Biochemist: The target is a helix-turn-helix domain protein from Clostridium, possibly just one domain of it.

Target sequence: MNKTATFIEVFETIETGSSAVYEDLPENTFAEKIFKLRMLHGLTQRQFAARCGIGYSSVCKYELGYTPSSYNLEKIIDALNLDINYFD

Starting minibinder: SMRYIPVEVGGREIPVLLTVASEEDAKKFAELMKEVIEKYDVDLLRLVKAGDRFFYSAYAKDKDDELVEVAISDSIRKLIEKVRKLFEQ

Structure prediction before any mutation:
């Protein structure tokens, strides 16, 4: 069975009620903030990357704790209409 | 803070990425995922504690060898079912 095709079709957000359940997610680090933002918007990692105009592999790495470029930080801030100091 | 805990399950060592959750929670989660880990190519688990809730994630490598989130749930039972659907389609 082809793993690649099934990954595209399987991503789902949490099936419980409102997005309010995600408000309690920690946001102390960049990785935590990105994960929380994605969950609050109800997006897969691929959808989040498309929404922000950044690479899919970048989103995957950021959520695993990698340091972002300032270029991608600016794109995320602009795409999601965040305060300029949101990731400080 | 985020940290990785190696957990031996099903003859494999699986990294569990923790956010706020304890090492004990990571071991319990990995043990409950044993059948999934033994049967499928799951490469990493993630456990996030948010208040009194847990969010559980499974990661696998895609065709480009990137670790990607293939399933997430606030229920380990539902996480297992999502992983099964992914690998058995």
């Amino acid at each position: 069975m082809n793993k690649t095709a099934t990954f595209i079709e399987v991503f789902e957000t949490i099936e419980t009620g409102s997005s309010a359940v995600y408000e309690d997610l920690p946001e102390n680090t960049f990785a935590e903030k990105i994960f929380k933002l994605r969950m609050l918007h109800g997006l897969t990692q691929r959808q989040f990357a498309a929404r922000c105009g950044i690479g899919y592999s970048s989103v995957c790495k950021y959520e695993l704790g990698y340091t972002p470029s300032s270029y991608n930080l600016e794109k995320i801030i602009d795409a999601l209409n965040l305060d300029i100091n949101y990731f400080d | 803070s985020m940290r990785y805990i190696p957990v031996e399950v099903g003859g494999r060592e699986i990294p569990v990425l923790l956010t706020v959750a304890s090492e004990e929670d990571a071991k319990k989660f990995a043990e409950l995922m044993k059948e999934v880990i033994e049967k499928y190519d799951v490469d990493l688990l993630r456990l996030v504690k948010a208040g009194d809730r847990f969010f559980y994630s499974a990661y696998a490598k895609d065709k480009d060898d990137e670790l990607v989130e293939v399933a997430i749930s606030d229920s380990i039972r539902k996480l297992i079912e999502k992983v099964r659907k992914l690998f058995e389609q």

What does the site look like?

Structural biologist: It is mostly helical. The target offers hydrophobic side chains at L25, P26, F35, M39 and L64, with polar ones such as E32, R38, Q45 and E63 nearby. Every structure here, and every gain, loss or lack of change, is a computational estimate rather than a measurement.

Biochemist: What does the binder mutation E66I do?

Structural biologist: It is predicted to be beneficial, and this candidate becomes the incumbent. In its binder loop, E66 rests against target S57, whereas isoleucine reaches both S57 and C60. A branched hydrocarbon probably suits this small, uncharged patch better than a carboxylate, even though binder Y4 loses its hydrogen bond to the backbone of target L64.

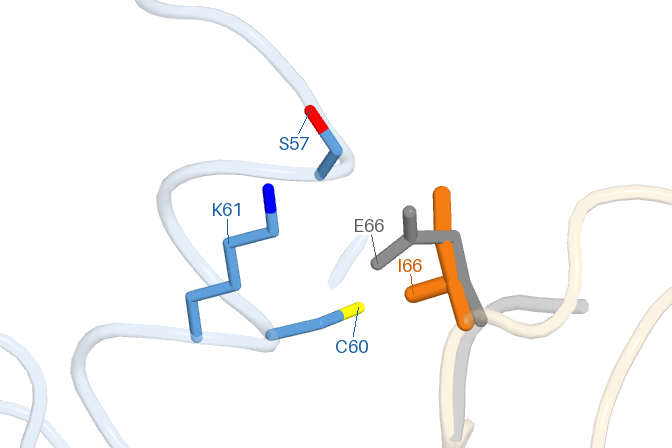
E66I beside target S57, C60 and K61, with the old side chain gray, the new one orange and target residues blue. Dashes in these pictures mark polar contacts in a single prediction; the description keeps to bonds found in a majority of the models.

Biochemist: And E69L, in the same loop?

Structural biologist: That scores below the incumbent. Binder E69 forms a salt bridge with target R38 and a backbone hydrogen bond to target Q45, though it lies near the like charge of target E63. Leucine keeps only the backbone bond, and the pose shifts. Leaving R38 without its polar partner seems to cost more than removing the repulsion gains.

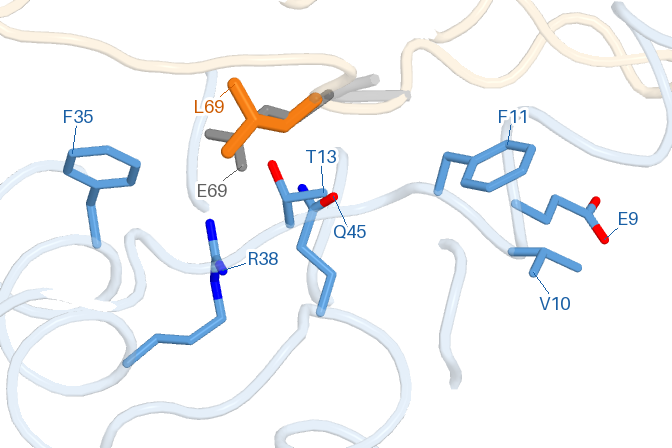
E69L with target residues including F35, R38 and Q45.

Biochemist: How does V70I fare?

Structural biologist: It is predicted to be neutral and is not kept. This fifth-strand residue trades contact with target F7 for V10, while binder K82 loses its salt bridge to target E12. The extra carbon brings no evident net benefit.

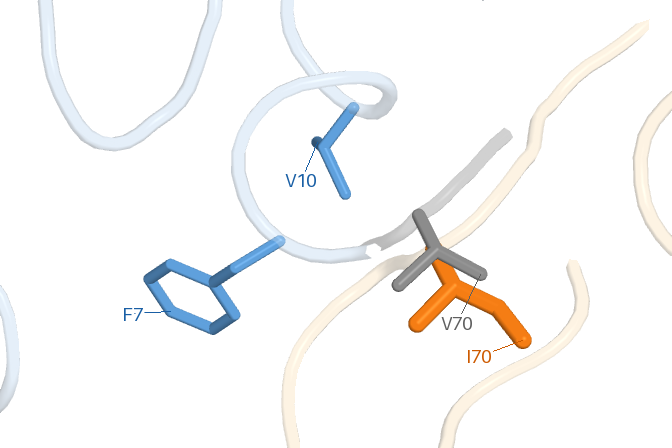
V70I near target F7 and V10.

Biochemist: What about M2N together with L86R?

Structural biologist: The pair is predicted to be deleterious. M2, on the binder's first strand, lies against target A31 and L64, while L86, in its second helix, only grazes target I8. Neither polar replacement holds a steady contact. Losing methionine's hydrophobic packing is a plausible cause, but the mutations are not separated.

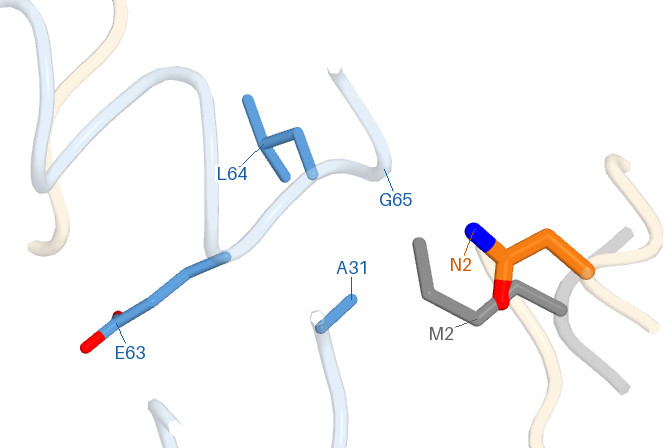
M2N with target A31, E63, L64 and G65.

Biochemist: What happens with V68P?

Structural biologist: It is predicted to stabilize the complex and is carried forward alongside E66I. The loop valine leans on target Y56, whereas proline only brushes Q45, Y56 and C60. Elsewhere, binder I66 gains target Y56, binder L44 meets target L64, and binder Y4 recovers its hydrogen bond. Proline restricts the backbone, so it may help by positioning the surrounding residues.

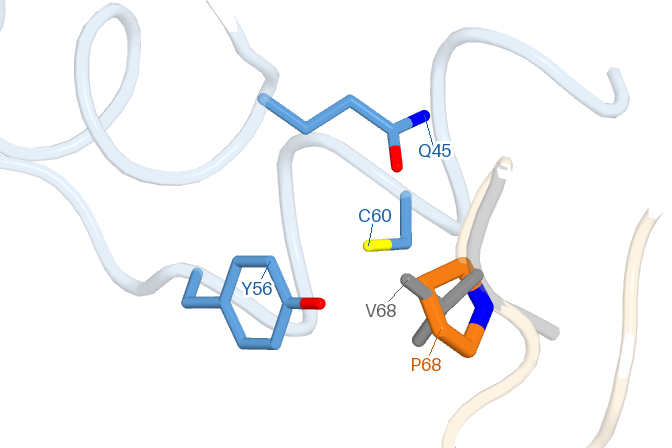
V68P near target Q45, Y56 and C60, with the old binder laid onto the new pose.

Biochemist: Suppose T19Y is combined with E69W?

Structural biologist: That candidate scores far below the incumbent. Beforehand, T19 on the binder's second strand touches target P26 and E32, and E69 pairs with target R38. Afterwards, no reliable binding arrangement emerges, so there are no new contacts to read. The large aromatics may crowd the interface, but either or both could be responsible.

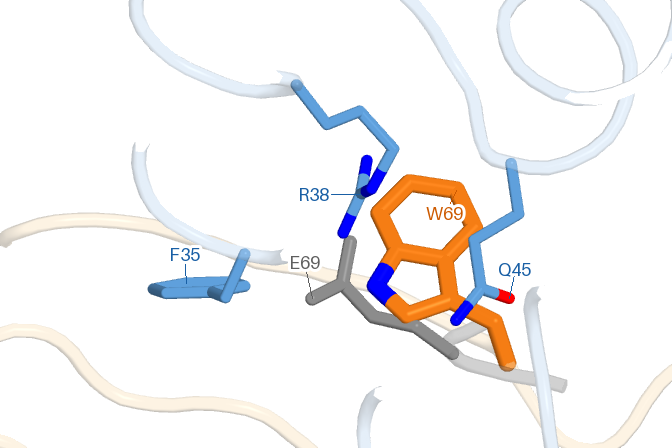
E69W near target F35, R38 and Q45, with the variant laid onto the earlier design's pose.

Biochemist: And E69Q alone?

Structural biologist: It is predicted to be tolerated, without displacing the incumbent. Glutamine replaces the salt bridge to target R38 with a hydrogen bond, keeps the backbone bond to Q45 and removes the like charge near E63. Set beside leucine, this suggests that R38 needs a hydrogen-bond acceptor, with a full charge optional.

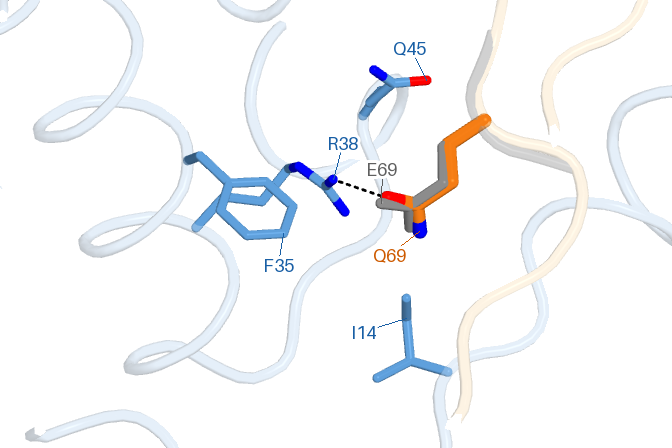
E69Q near target I14, F35, R38 and Q45, with the old binder laid onto the new pose.

Biochemist: What does Y4E do on the first strand?

Structural biologist: It scores about level with the incumbent, which stays. Glutamate loses tyrosine's hydrogen bond to the backbone of target L64 and finds no steady substitute. The pose shifts, separating binder M2 from target A31 and binder L44 from target L64. Apparently these contacts are dispensable here.

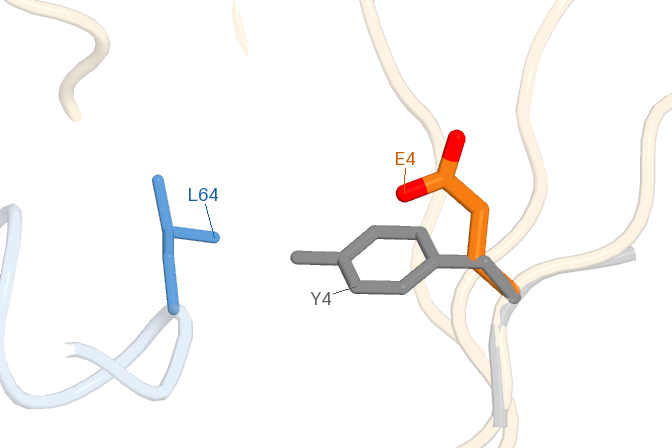
Y4E beside target L64.

Biochemist: How about A50V?

Structural biologist: That candidate is expected to be a weaker binder. The third-strand alanine sits against target D24 and L25, and valine adds V21. However, the pose moves, with binder V48 losing target P26 and binder F55 losing target L25. The larger side chain may disturb a close fit against this target loop.

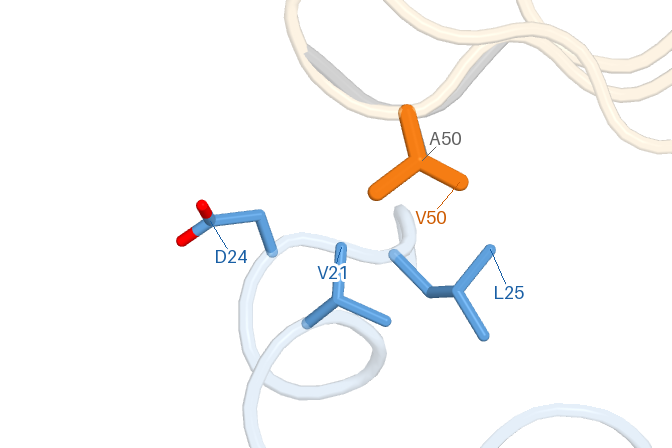
A50V with target V21, D24 and L25, with the old binder laid onto the new pose.

Biochemist: What about Y4H with Y56W, both on the binder?

Structural biologist: Together they are predicted to be severely damaging. Histidine loses the bond to target L64, and fourth-strand position 56 has no steady target contact with either side chain. The pose shifts, with the same losses seen for Y4E, and binder R46 also leaves target F35. Since Y4E is tolerated, tryptophan might be disturbing the binder's own structure, but nothing isolates it.

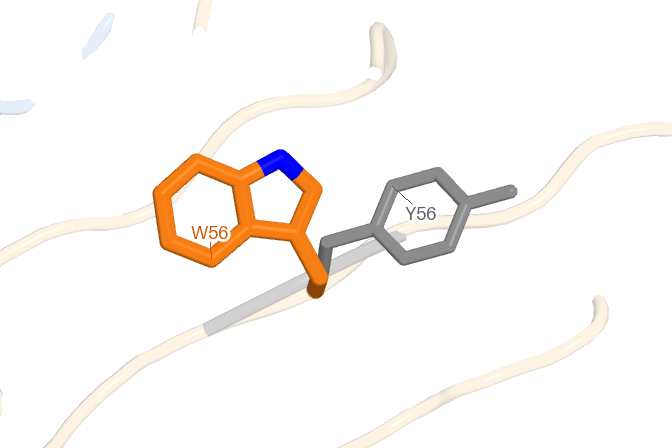
Binder Y56W, with the old binder laid onto the new pose and no target residue close enough to draw.

Biochemist: And T19S?

Structural biologist: This one is expected to be a stronger binder and becomes the incumbent. Threonine contacts target P26 and E32. Serine gives up P26 but stays against E32 and now hydrogen bonds to it, in a shifted pose. Removing the methyl group probably lets the hydroxyl approach the carboxylate at a better angle.

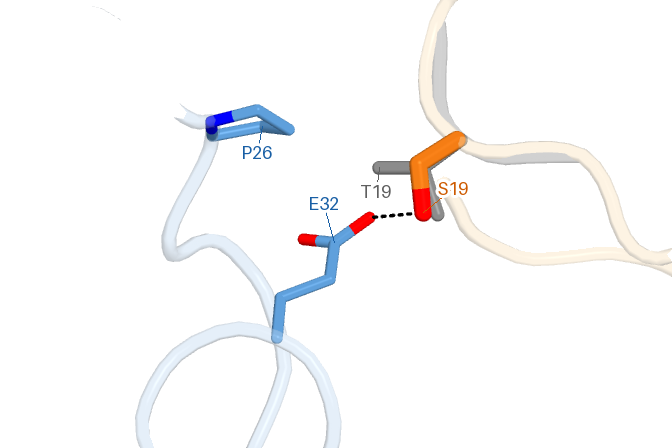
T19S near target P26 and E32, with the old binder laid onto the new pose.

Biochemist: How do D62L and E69K fare together?

Structural biologist: They are predicted to destabilize the complex greatly. Binder loop position 62 exchanges glancing contact with target T4 and Y56 for equally faint contact with L64. Lysine at 69 abandons target R38 and Q45 for A5, and in the altered pose binder I66 loses target Y56, S57 and C60. Repulsion between lysine and R38 is a reasonable explanation, though D62L may contribute.

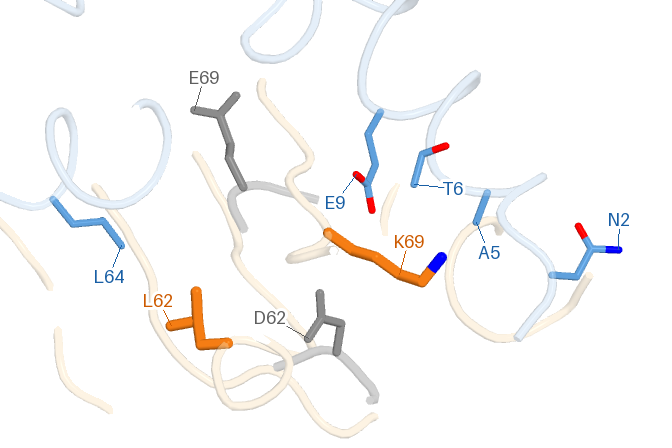
E69K and D62L with target N2, A5, T6, E9 and L64, with the old binder laid onto the new pose.

Biochemist: What does V20A do?

Structural biologist: Its predicted effect is neutral, so valine stays. The pose shifts, but this binder loop residue touches target P26 either way. A single methyl group seems sufficient against the proline ring.

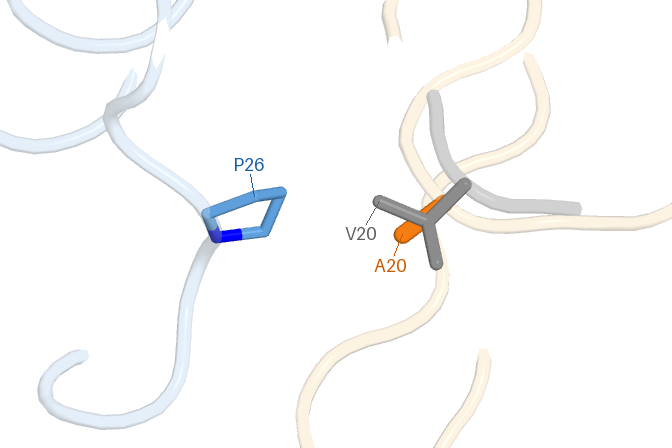
V20A beside target P26.

Biochemist: And I5V with Y59F?

Structural biologist: The combination is predicted to be advantageous, and both mutations are kept. First-strand position 5 has no steady target contact before or after, while fourth-strand position 59 stays against target L64. With a shift in pose, binder R46 gains a salt bridge to target E63, although it also approaches the positive R38. Phenylalanine may suit the hydrophobic contact, having no hydroxyl to accommodate, but neither mutation can take sole credit.

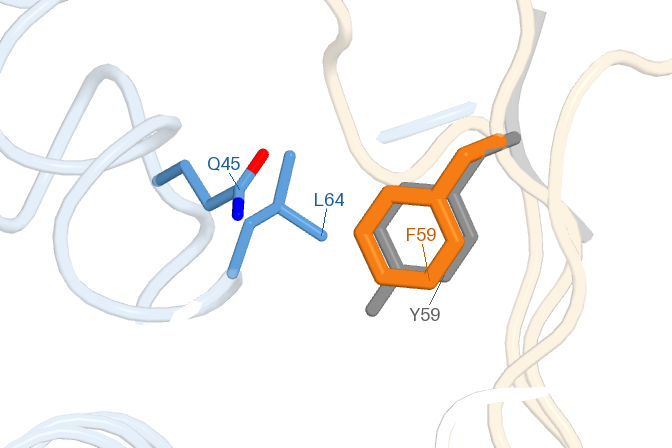
Y59F near target Q45 and L64.

Biochemist: What about V70L?

Structural biologist: It scores below the incumbent. In this background, neither valine nor leucine touches the target steadily, so the contacts do not explain the result, though the pose shifts. Since isoleucine is tolerated in an earlier background, the strand may prefer a beta-branched residue.

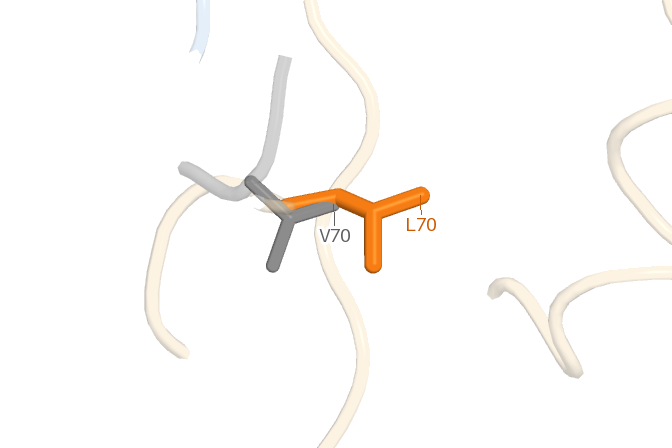
V70L, with the old binder laid onto the new pose and no target residue close enough to draw.

Biochemist: How does A50V do when paired with F59Y?

Structural biologist: The pair is predicted to be deleterious. Position 50 still meets target D24 and L25, and position 59 still meets target L64, but the pose moves and binder R46 parts from target E63 and R38. A50V is already unfavorable alone, so this does not establish that restoring tyrosine hurts.

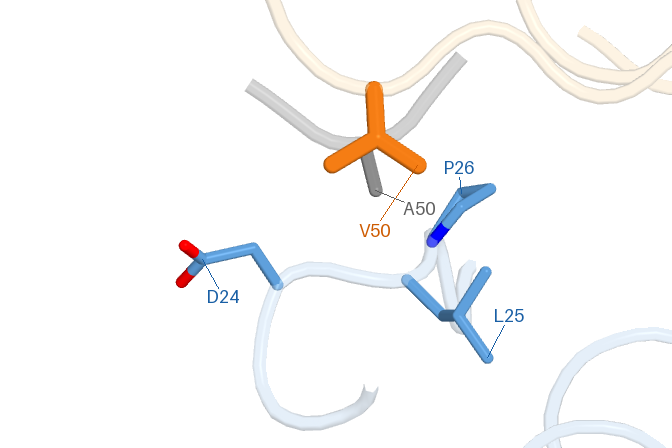
A50V near target D24, L25 and P26.

Biochemist: And D62E?

Structural biologist: No appreciable change is predicted, and it is not adopted. Aspartate only skims target Y56, while the longer glutamate hydrogen bonds to it in a shifted pose. The bond may merely repay the cost of fixing a flexible side chain in place.

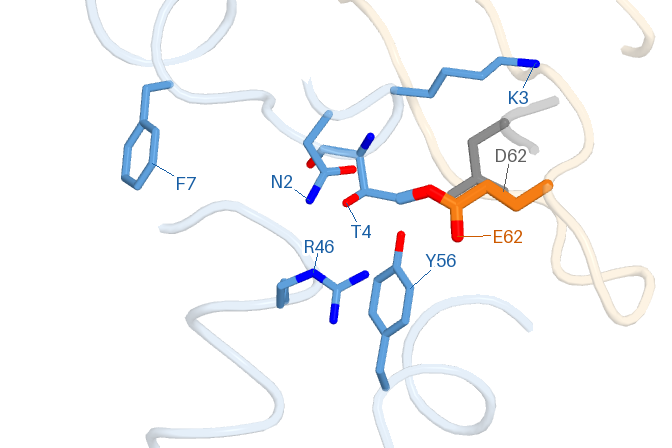
D62E with target N2, K3, T4, F7, R46 and Y56.

Biochemist: Which design comes out best overall?

Structural biologist: The one carrying I5V, T19S, Y59F, E66I and V68P. It scores far above the start, and its predicted interface is confident.

Final sequence: SMRYVPVEVGGREIPVLLSVASEEDAKKFAELMKEVIEKYDVDLLRLVKAGDRFFYSAFAKDKDDILPEVAISDSIRKLIEKVRKLFEQ

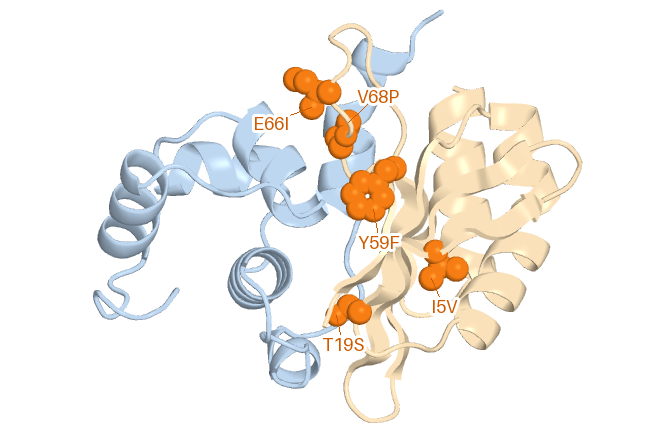
The whole final complex, with the target pale blue, the binder pale orange and side chains that differ from the start as orange spheres.

Biochemist: So what does this target want from a binder?

Structural biologist: The predictions favor broad hydrophobic coverage with well-placed polar partners. Binder L17, L44, F59 and L67 gather around target L64. Binder V48 and I72 cover target F35, and binder V20, A50 and F55 line the stretch from target Y22 to P26. Several of these are never varied, so their roles are inferred from the model alone.

In the binder loop, the predictions favor hydrophobic isoleucine at 66, against target Y56, S57 and C60, and proline at 68. Position 69 does best with glutamate or glutamine facing target R38, and position 19 with a small hydroxyl residue facing target E32. Binder R46 supplies a salt bridge to target E63, and M2 is worth retaining, though its evidence comes from a paired mutation.

They disfavor leucine at binder 69 or 70 and valine in place of the small A50. Bulky aromatics at 19 and 69, lysine at 69 and tryptophan at binder 56 also warrant caution, although each appears only alongside another mutation.